Tuning a helical minibinder against an Embleya DNA primase

The target, a DNA primase from Embleya or possibly one domain of it, has this sequence: MTAEHAEWGDEPLLAMPPLKIRALREAVAVLSPTYLPEFQQEEDEALDWVAENLQPNAVRLFLRKWAVFVAIERRPALARRLRELERVVARSHDPEEIREAGTEIGRLRAEAHREIAGE

The starting design is a 69-residue minibinder: MEEAKKIFEEMEKILKKYKDEDPDVVEQLDEKLREHLKKVLKKFKMPKKLIKMLDDGEDVEKILKELLK

Predicted structure:
Amino acid sequence: MTAEHAEWGDEPLLAMPPLKIRALREAVAVLSPTYLPEFQQEEDEALDWVAENLQPNAVRLFLRKWAVFVAIERRPALARRLRELERVVARSHDPEEIREAGTEIGRLRAEAHREIAGE
Amino acid sequence: MEEAKKIFEEMEKILKKYKDEDPDVVEQLDEKLREHLKKVLKKFKMPKKLIKMLDDGEDVEKILKELLK
Repeated sequence: MTAEHAEWGDEPLLAMPPLKIRALREAVAVLSPTYLPEFQQEEDEALDWVAENLQPNAVRLFLRKWAVFVAIERRPALARRLRELERVVARSHDPEEIREAGTEIGRLRAEAHREIAGE
Repeated sequence: MEEAKKIFEEMEKILKKYKDEDPDVVEQLDEKLREHLKKVLKKFKMPKKLIKMLDDGEDVEKILKELLK
């Protein structure tokens, strides 16, 4: 049991969706529906940026942000761990504790980024 | 004038990209691109006919052809 769920710790609730707006919106709706308003607002802002600046890559950053969110949220134990670490950063009075939590947050997010890139 | 042509060409490229990658956003993006283009045409004091064609939903290619007259 223990070795099967290495660093992530659990089986995902959904397959990782492709980096497309519709696929990510559907994943957010299933996993974390209270985040849909934020998703929709940021989608609109990203499309505004594309149109005003004629820069199609602006959507890529939006897509990657929400793909990382989905990669974490689809794994409940990972999502809880991330939130716990974020609480440490926000509340701790110990600089070493803050640094250690920030390092681990960075590691978890880097692994999510590798997963959406196919690793 | 040449600047407007370049902007139309970039708009077509962006729409084609999203038509292939995420067709759901194409309608939203087209509307936003048309609003941006309208601001550009006003900035360059282009004929109001072009702005009306944008508001009427005319194809970008048709508007570009009218621009090049």

The site combines a nonpolar stretch of the target (I21, L47, V50, A51, L54, P56 and V59) with charged residues, including K20, R22, D44 and D48. The binder meets it with its first two helices and the loop between them. All structures and effects described here are computed from models of the interface, not measured. Each round swaps one or more binder residues in the parent, the best design so far, and is judged against it.

Round 1 makes the swap K32L, which is predicted to destabilize the complex severely. In the parent, K32 on helix 2 forms salt bridges with target D44 and D48 and lies against L47 and D48. Leucine cannot pair with those acids, a likely reason the variant has no reliable pose.

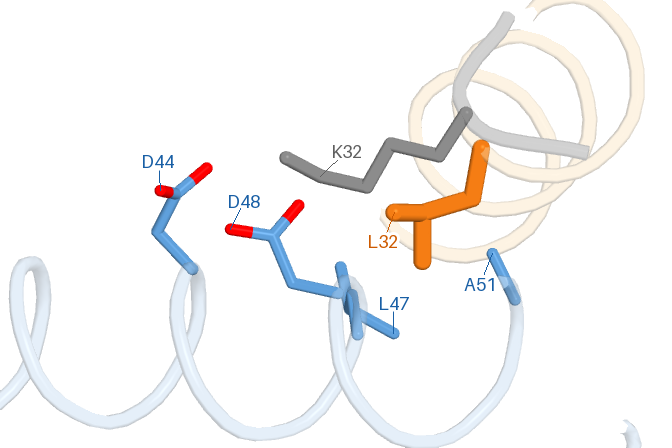
K32L laid onto the parent's pose near target D44, L47, D48 and A51, with the old side chain gray, the new one orange and target residues blue. These views use one predicted model apiece and draw its polar contacts as dashes; a bond that most other predictions lack is treated as absent in the text.

Round 2 combines L29I and H36A on helix 2, and the modelled interaction gets weaker. L29 rests on target V50, and H36 on target A51 and E52. Isoleucine branches closer to the backbone and alanine removes a ring, so either might loosen the fit, but the variant's placement is too uncertain to tell.

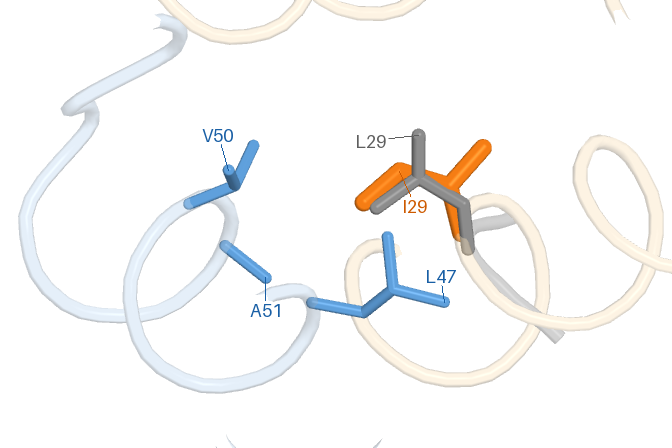
L29I beside target L47, V50 and A51.

With I7A and K32I in round 3, the modelled interaction gets much weaker. Alanine shortens a helix 1 side chain that touches target L54, while isoleucine removes the charge facing target D44 and D48. No dependable pose emerges. The result echoes round 1, though I7A may contribute.

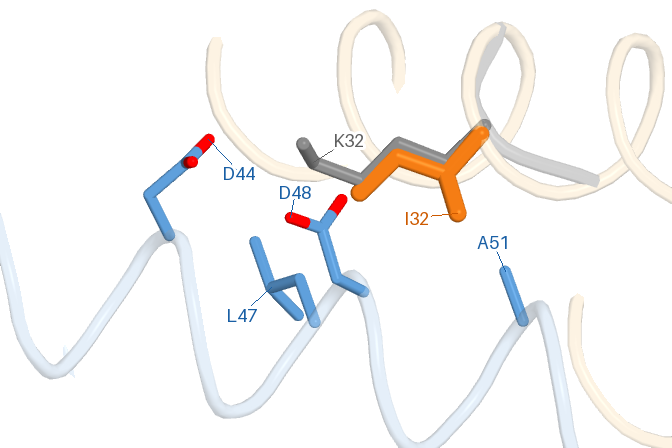
K32I superimposed on the parent's pose, with target D44, L47, D48 and A51.

Round 4 tries K32A alone, and it is predicted to destabilize the complex. Again the binder is not placed with confidence. Alanine is too small to clash, which suggests that the trouble lies in losing lysine's charge and reach.

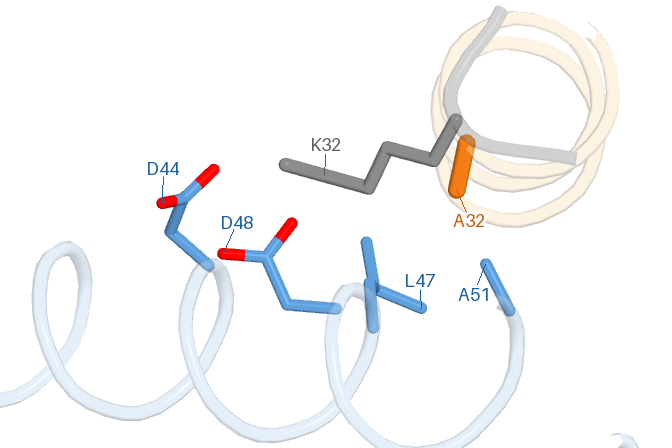
K32A overlaid on the parent's pose, near target D44, L47, D48 and A51.

In round 5, Y18H and D22S together weaken the modelled interaction. Y18 on helix 1 hydrogen-bonds to the backbone of target P56 and touches V59. The binder's loop residue D22 lies against target K20 and I21 and hydrogen-bonds to the backbone of I21 and R22. Shorter side chains may fall short of these partners, but the pose is uncertain and neither swap is isolated.

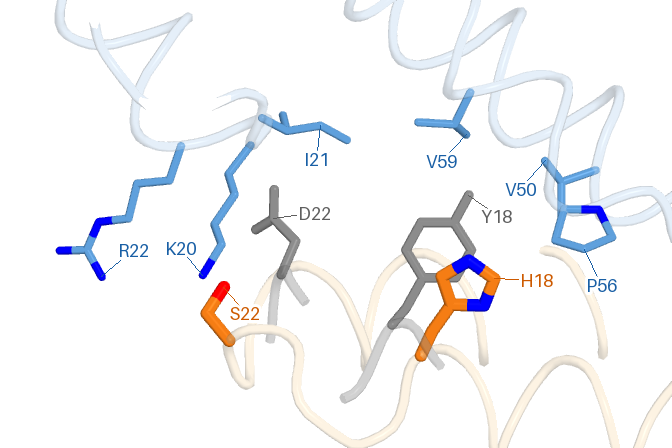
D22S and Y18H laid onto the parent's pose, among target K20, I21, R22, V50, P56 and V59.

V25K, in round 6, is predicted to destabilize the complex. V25 on helix 2 makes a nonpolar contact with target I21. The variant has no trustworthy pose, plausibly because a charge is costly to bury against a greasy surface.

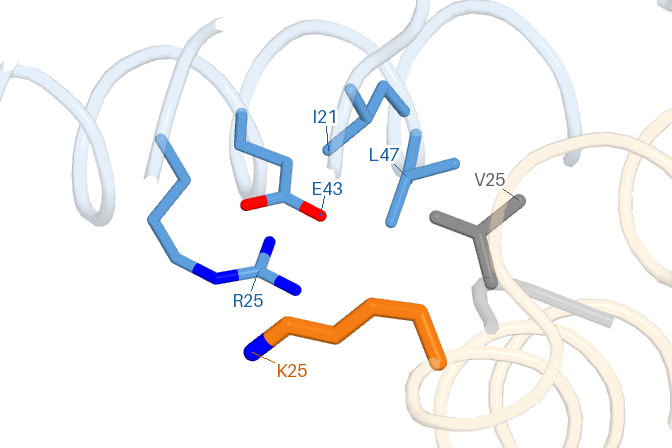
V25K with the target's I21, R25, E43 and L47.

Round 7 tests K32Q, and the modelled interaction weakens sharply. Glutamine is polar and fairly long, but it cannot form salt bridges with target D44 and D48, and the pose is again unresolved. Polarity apparently does not substitute for positive charge here.

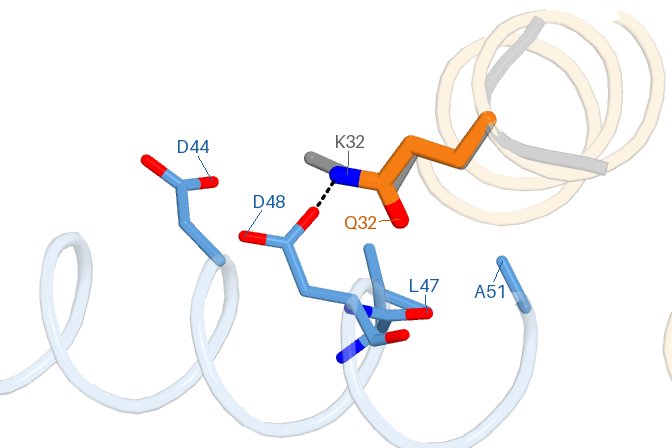
K32Q beside target D44, L47, D48 and A51.

Round 8 introduces L29Q, which is predicted to make the complex less stable. A polar amide replaces the leucine that covers target V50. The model offers no firm pose, but the result fits a preference for nonpolar contact here.

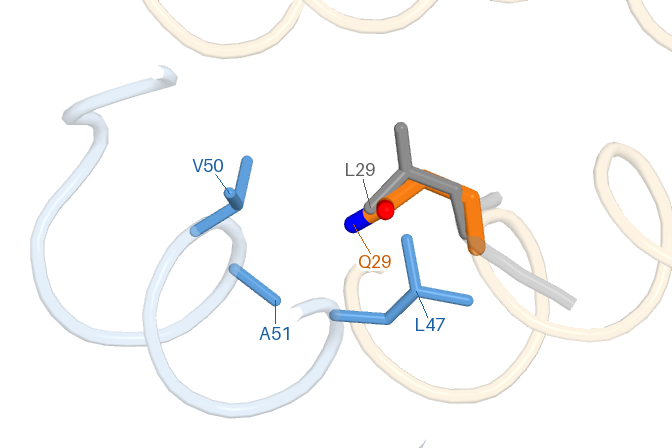
L29Q near target L47, V50 and A51.

Round 9 pairs Q28H with E58S, and the modelled interaction gets stronger. Q28 on helix 2 rests against target L47. Histidine keeps that contact and adds a hydrogen bond to target E43, its ring offering both a flat face and a donor. Binder position 58, in a loop, has no lasting target contact before or after. H28 is thus the likelier cause, though untested alone. Both swaps enter the parent.

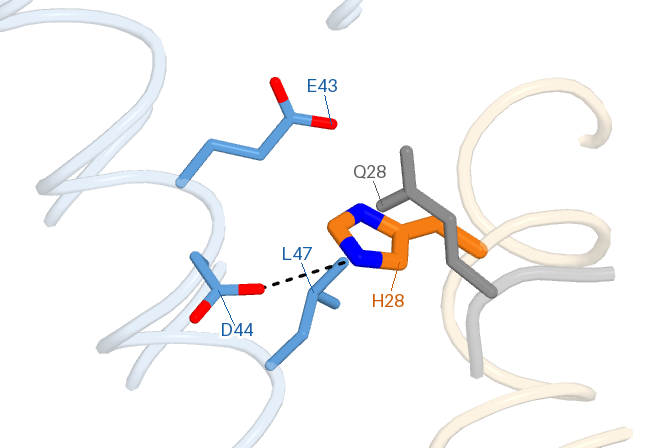
Q28H with target E43, D44 and L47.

E21I and V25F, made together in round 10, are predicted to destabilize the complex greatly. Binder E21, at the end of helix 1, has a backbone hydrogen bond to target K20, and binder V25 touches target I21. Both become bulky nonpolar residues, and without a credible pose their effects cannot be separated.

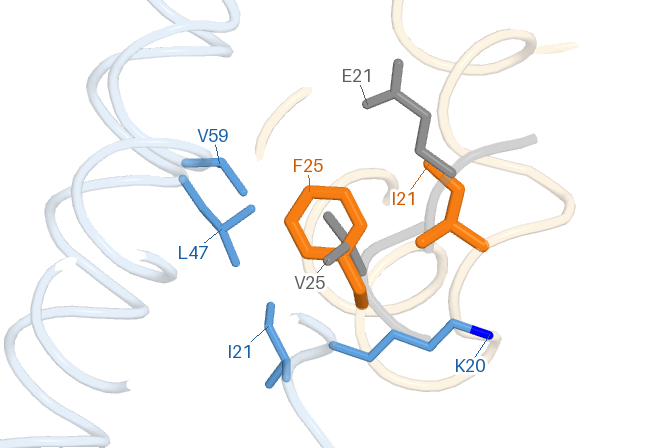
V25F and E21I near target K20, I21, L47 and V59.

Round 11 brings E10Q and D22N, and the modelled interaction gets far weaker. Q10 stays on target L54 and adds a hydrogen bond to its backbone, and binder H36 also reaches L54. N22 keeps the hydrogen bond to target I21's backbone but loses contact with K20. Removing an acid near target K20 and R22 may be costly, but these modest contact changes do not explain so large a drop.

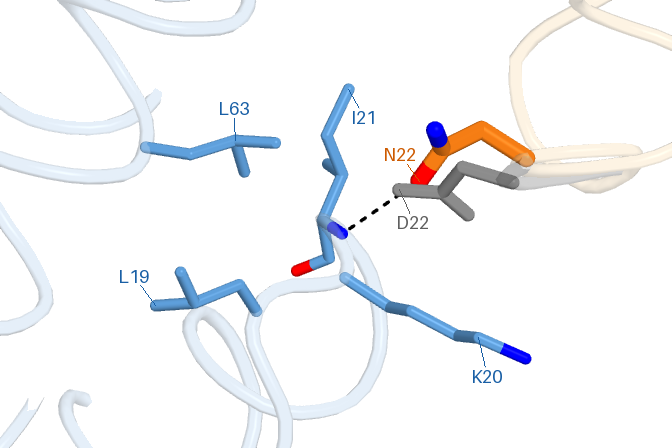
D22N among target L19, K20, I21 and L63.

Round 12 takes E21I alone, and it is predicted to destabilize the complex heavily, leaving no reliable pose. This swap could therefore account for round 10 by itself. A backbone hydrogen bond need not depend on the side chain, so the contacts give little explanation. Lost charge or an altered helix end are possibilities.

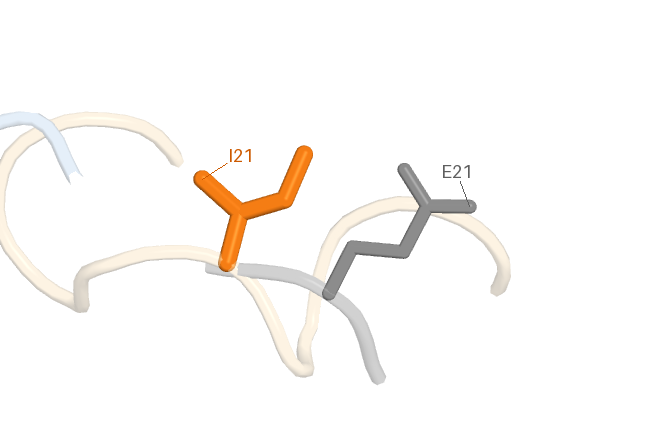
E21I laid onto the parent's pose, with no target residue close enough to be drawn.

With Y18I in round 13, the modelled interaction is essentially unchanged. The tyrosine's hydrogen bond to target P56 goes, and isoleucine only grazes target V50 and V59, while binder V25 picks up target L47. That hydrogen bond appears dispensable. The parent stays as it is.

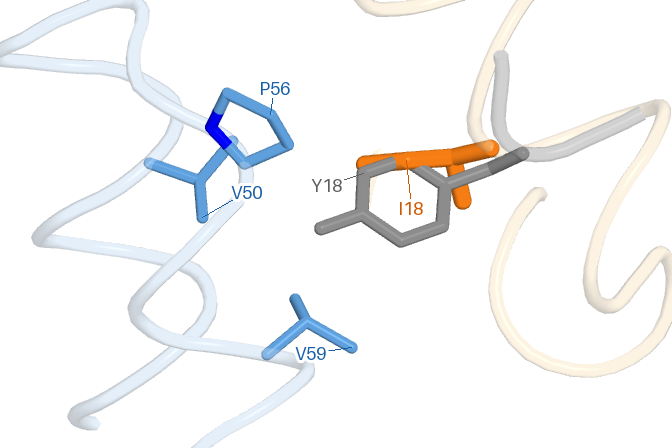
Y18I beside target V50, P56 and V59.

Round 14 combines E10K, Y18I and L50F, and the set is predicted to stabilize the complex. K10 lies on target L54 as E10 did, I18 rests on target P56, and binder position 50, on helix 3, still has no persistent target contact. Elsewhere, binder I14 gains target Q55 and binder E21 forms a salt bridge with target R60, although binder K17 now sits near that like charge. Since Y18I alone made little difference, the gain seems to need at least one of its companions. All three are carried forward.

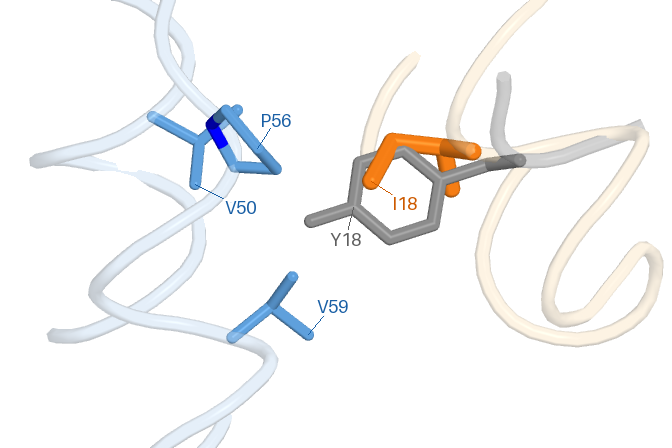
Y18I, one of this round's swaps, with target V50, P56 and V59.

In round 15, V25F alone strengthens the modelled interaction. Valine touches target I21 and L47, and phenylalanine keeps both while extending to V59, F62 and L63. Binder D22 loses its packing against target I21, but the ring appears to fill a nonpolar pocket that valine only borders. F25 joins the parent. A swap from a losing pair, as in round 10, can thus help when separated and tried on a newer parent.

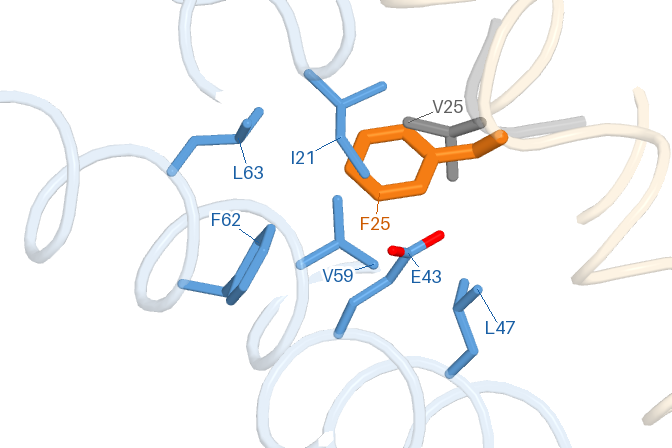
V25F among target I21, E43, L47, V59, F62 and L63.

Round 16 makes I7A and K17E, with no appreciable change in the modelled interaction. I7 by now only brushes target L54, and alanine gives that up. E17 removes the like charge near target R60 but keeps little of lysine's contact with P56, while binder E21 settles against R60. Small gains and losses may cancel, and neither swap is kept.

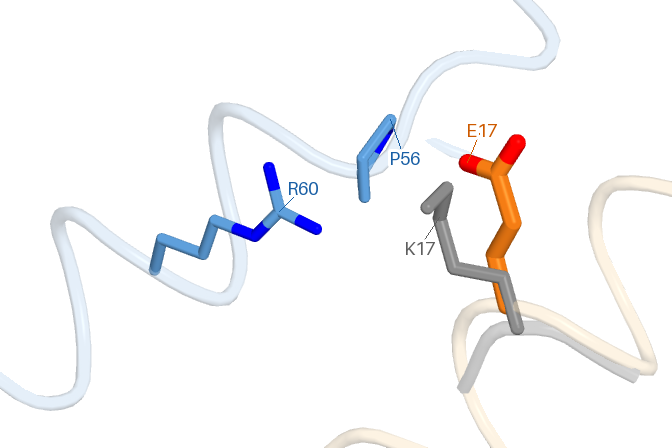
K17E near target P56 and R60.

Round 17 restores tyrosine with I18Y, which is predicted to destabilize the complex. Y18 touches target V59 instead of P56, without its earlier hydrogen bond. Binder I14 loses target V50 and P56, and new contacts from D22 to target I21 and F25 to target E43 evidently do not compensate. The two residues were about equal in round 13, so context matters: with F25 now against V59, tyrosine may crowd helix 1 out of position.

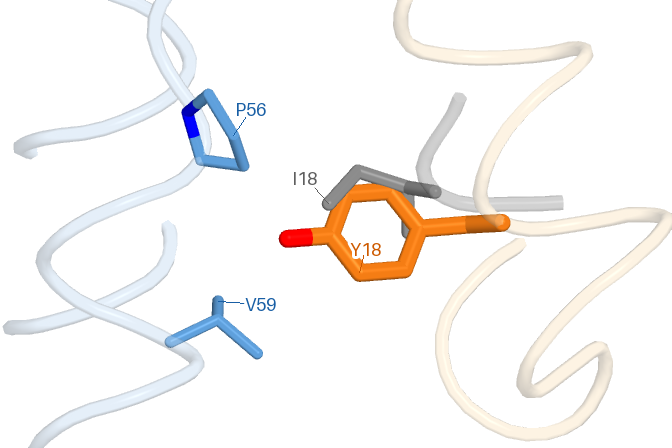
I18Y beside target P56 and V59.

H28F in round 18 makes the modelled interaction weaker. In this parent, H28 hydrogen-bonds to target E43 and D44 and lies against both, as well as L47. Phenylalanine retains only L47, though binder L29 gains target A51. A ring alone seems insufficient, with histidine's nitrogens suiting this acidic edge.

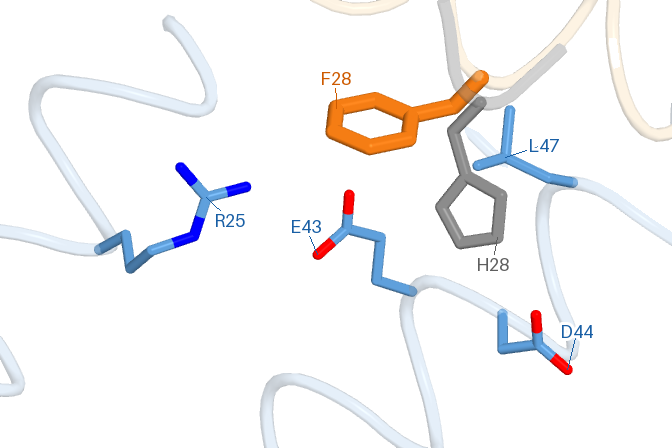
H28F with the target's R25, E43, D44 and L47.

Round 19 applies E21D and K32R, and the pair is predicted to destabilize the complex substantially. D21 keeps the backbone hydrogen bond to target K20 and the salt bridge with R60, and R32 still pairs with target D44 and D48. Binder F25 gains target E43, but H28 loses its packing on E43 and its hydrogen bond to D44. The bulkier arginine may disturb H28, although neither swap is isolated and the contacts hardly explain the size of the loss.

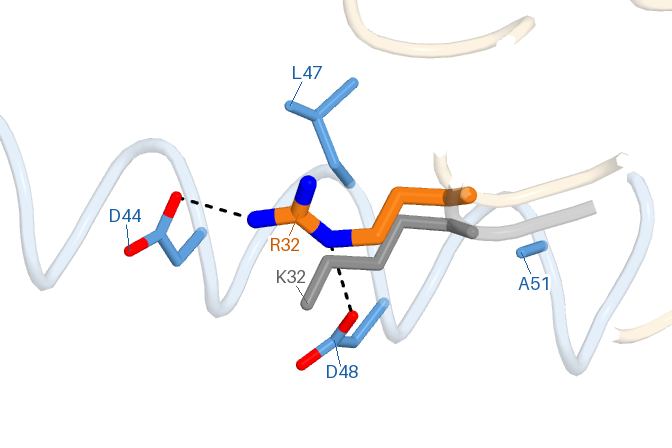
K32R beside target D44, L47, D48 and A51.

The best design is the one from round 15, carrying E10K, Y18I, V25F, Q28H, L50F and E58S. Its modelled interaction is far stronger than the starting design's, and its interface is predicted with confidence. Its sequence is: MEEAKKIFEKMEKILKKIKDEDPDFVEHLDEKLREHLKKVLKKFKMPKKFIKMLDDGSDVEKILKELLK

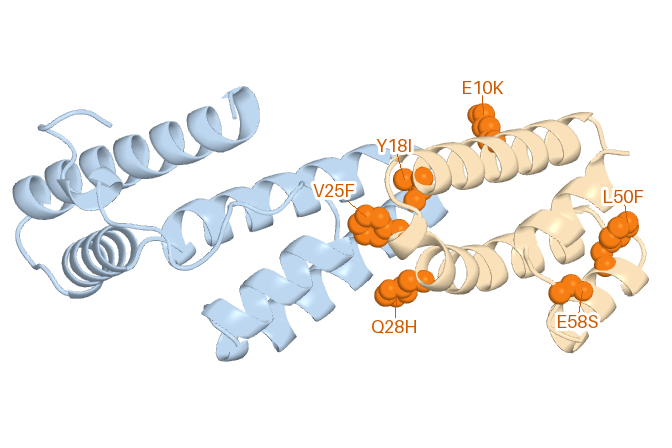
The whole final complex, with the target pale blue, the binder pale orange and side chains that differ from the start as orange spheres.

Against this target, the predictions favor a nonpolar core with matched polar residues around it. In the core, they favor a large aromatic at binder position 25, reaching target I21, L47, V59, F62 and L63, and leucine at 29 over target L47 and V50. Once F25 is present, isoleucine suits position 18 better than tyrosine. Binder I14, L33, K10 and M11 cover the neighboring surface around target V50, A51, L54 and P56, while I7 appears to matter little.

At the target's acidic edge, the predictions favor lysine at binder position 32 for D44 and D48, and histidine at 28 for E43 and D44. At the basic edge, the best design keeps its acids: E21 by target K20 and R60, D22 by target K20, and D24 paired with target R22. The evidence for D22 comes only from combined swaps, and D24 is untested. The predictions argue against a neutral residue at 32, lysine at 25, glutamine at 29, phenylalanine at 28 and isoleucine at 21, and even the charge-preserving pair E21D and K32R fares poorly.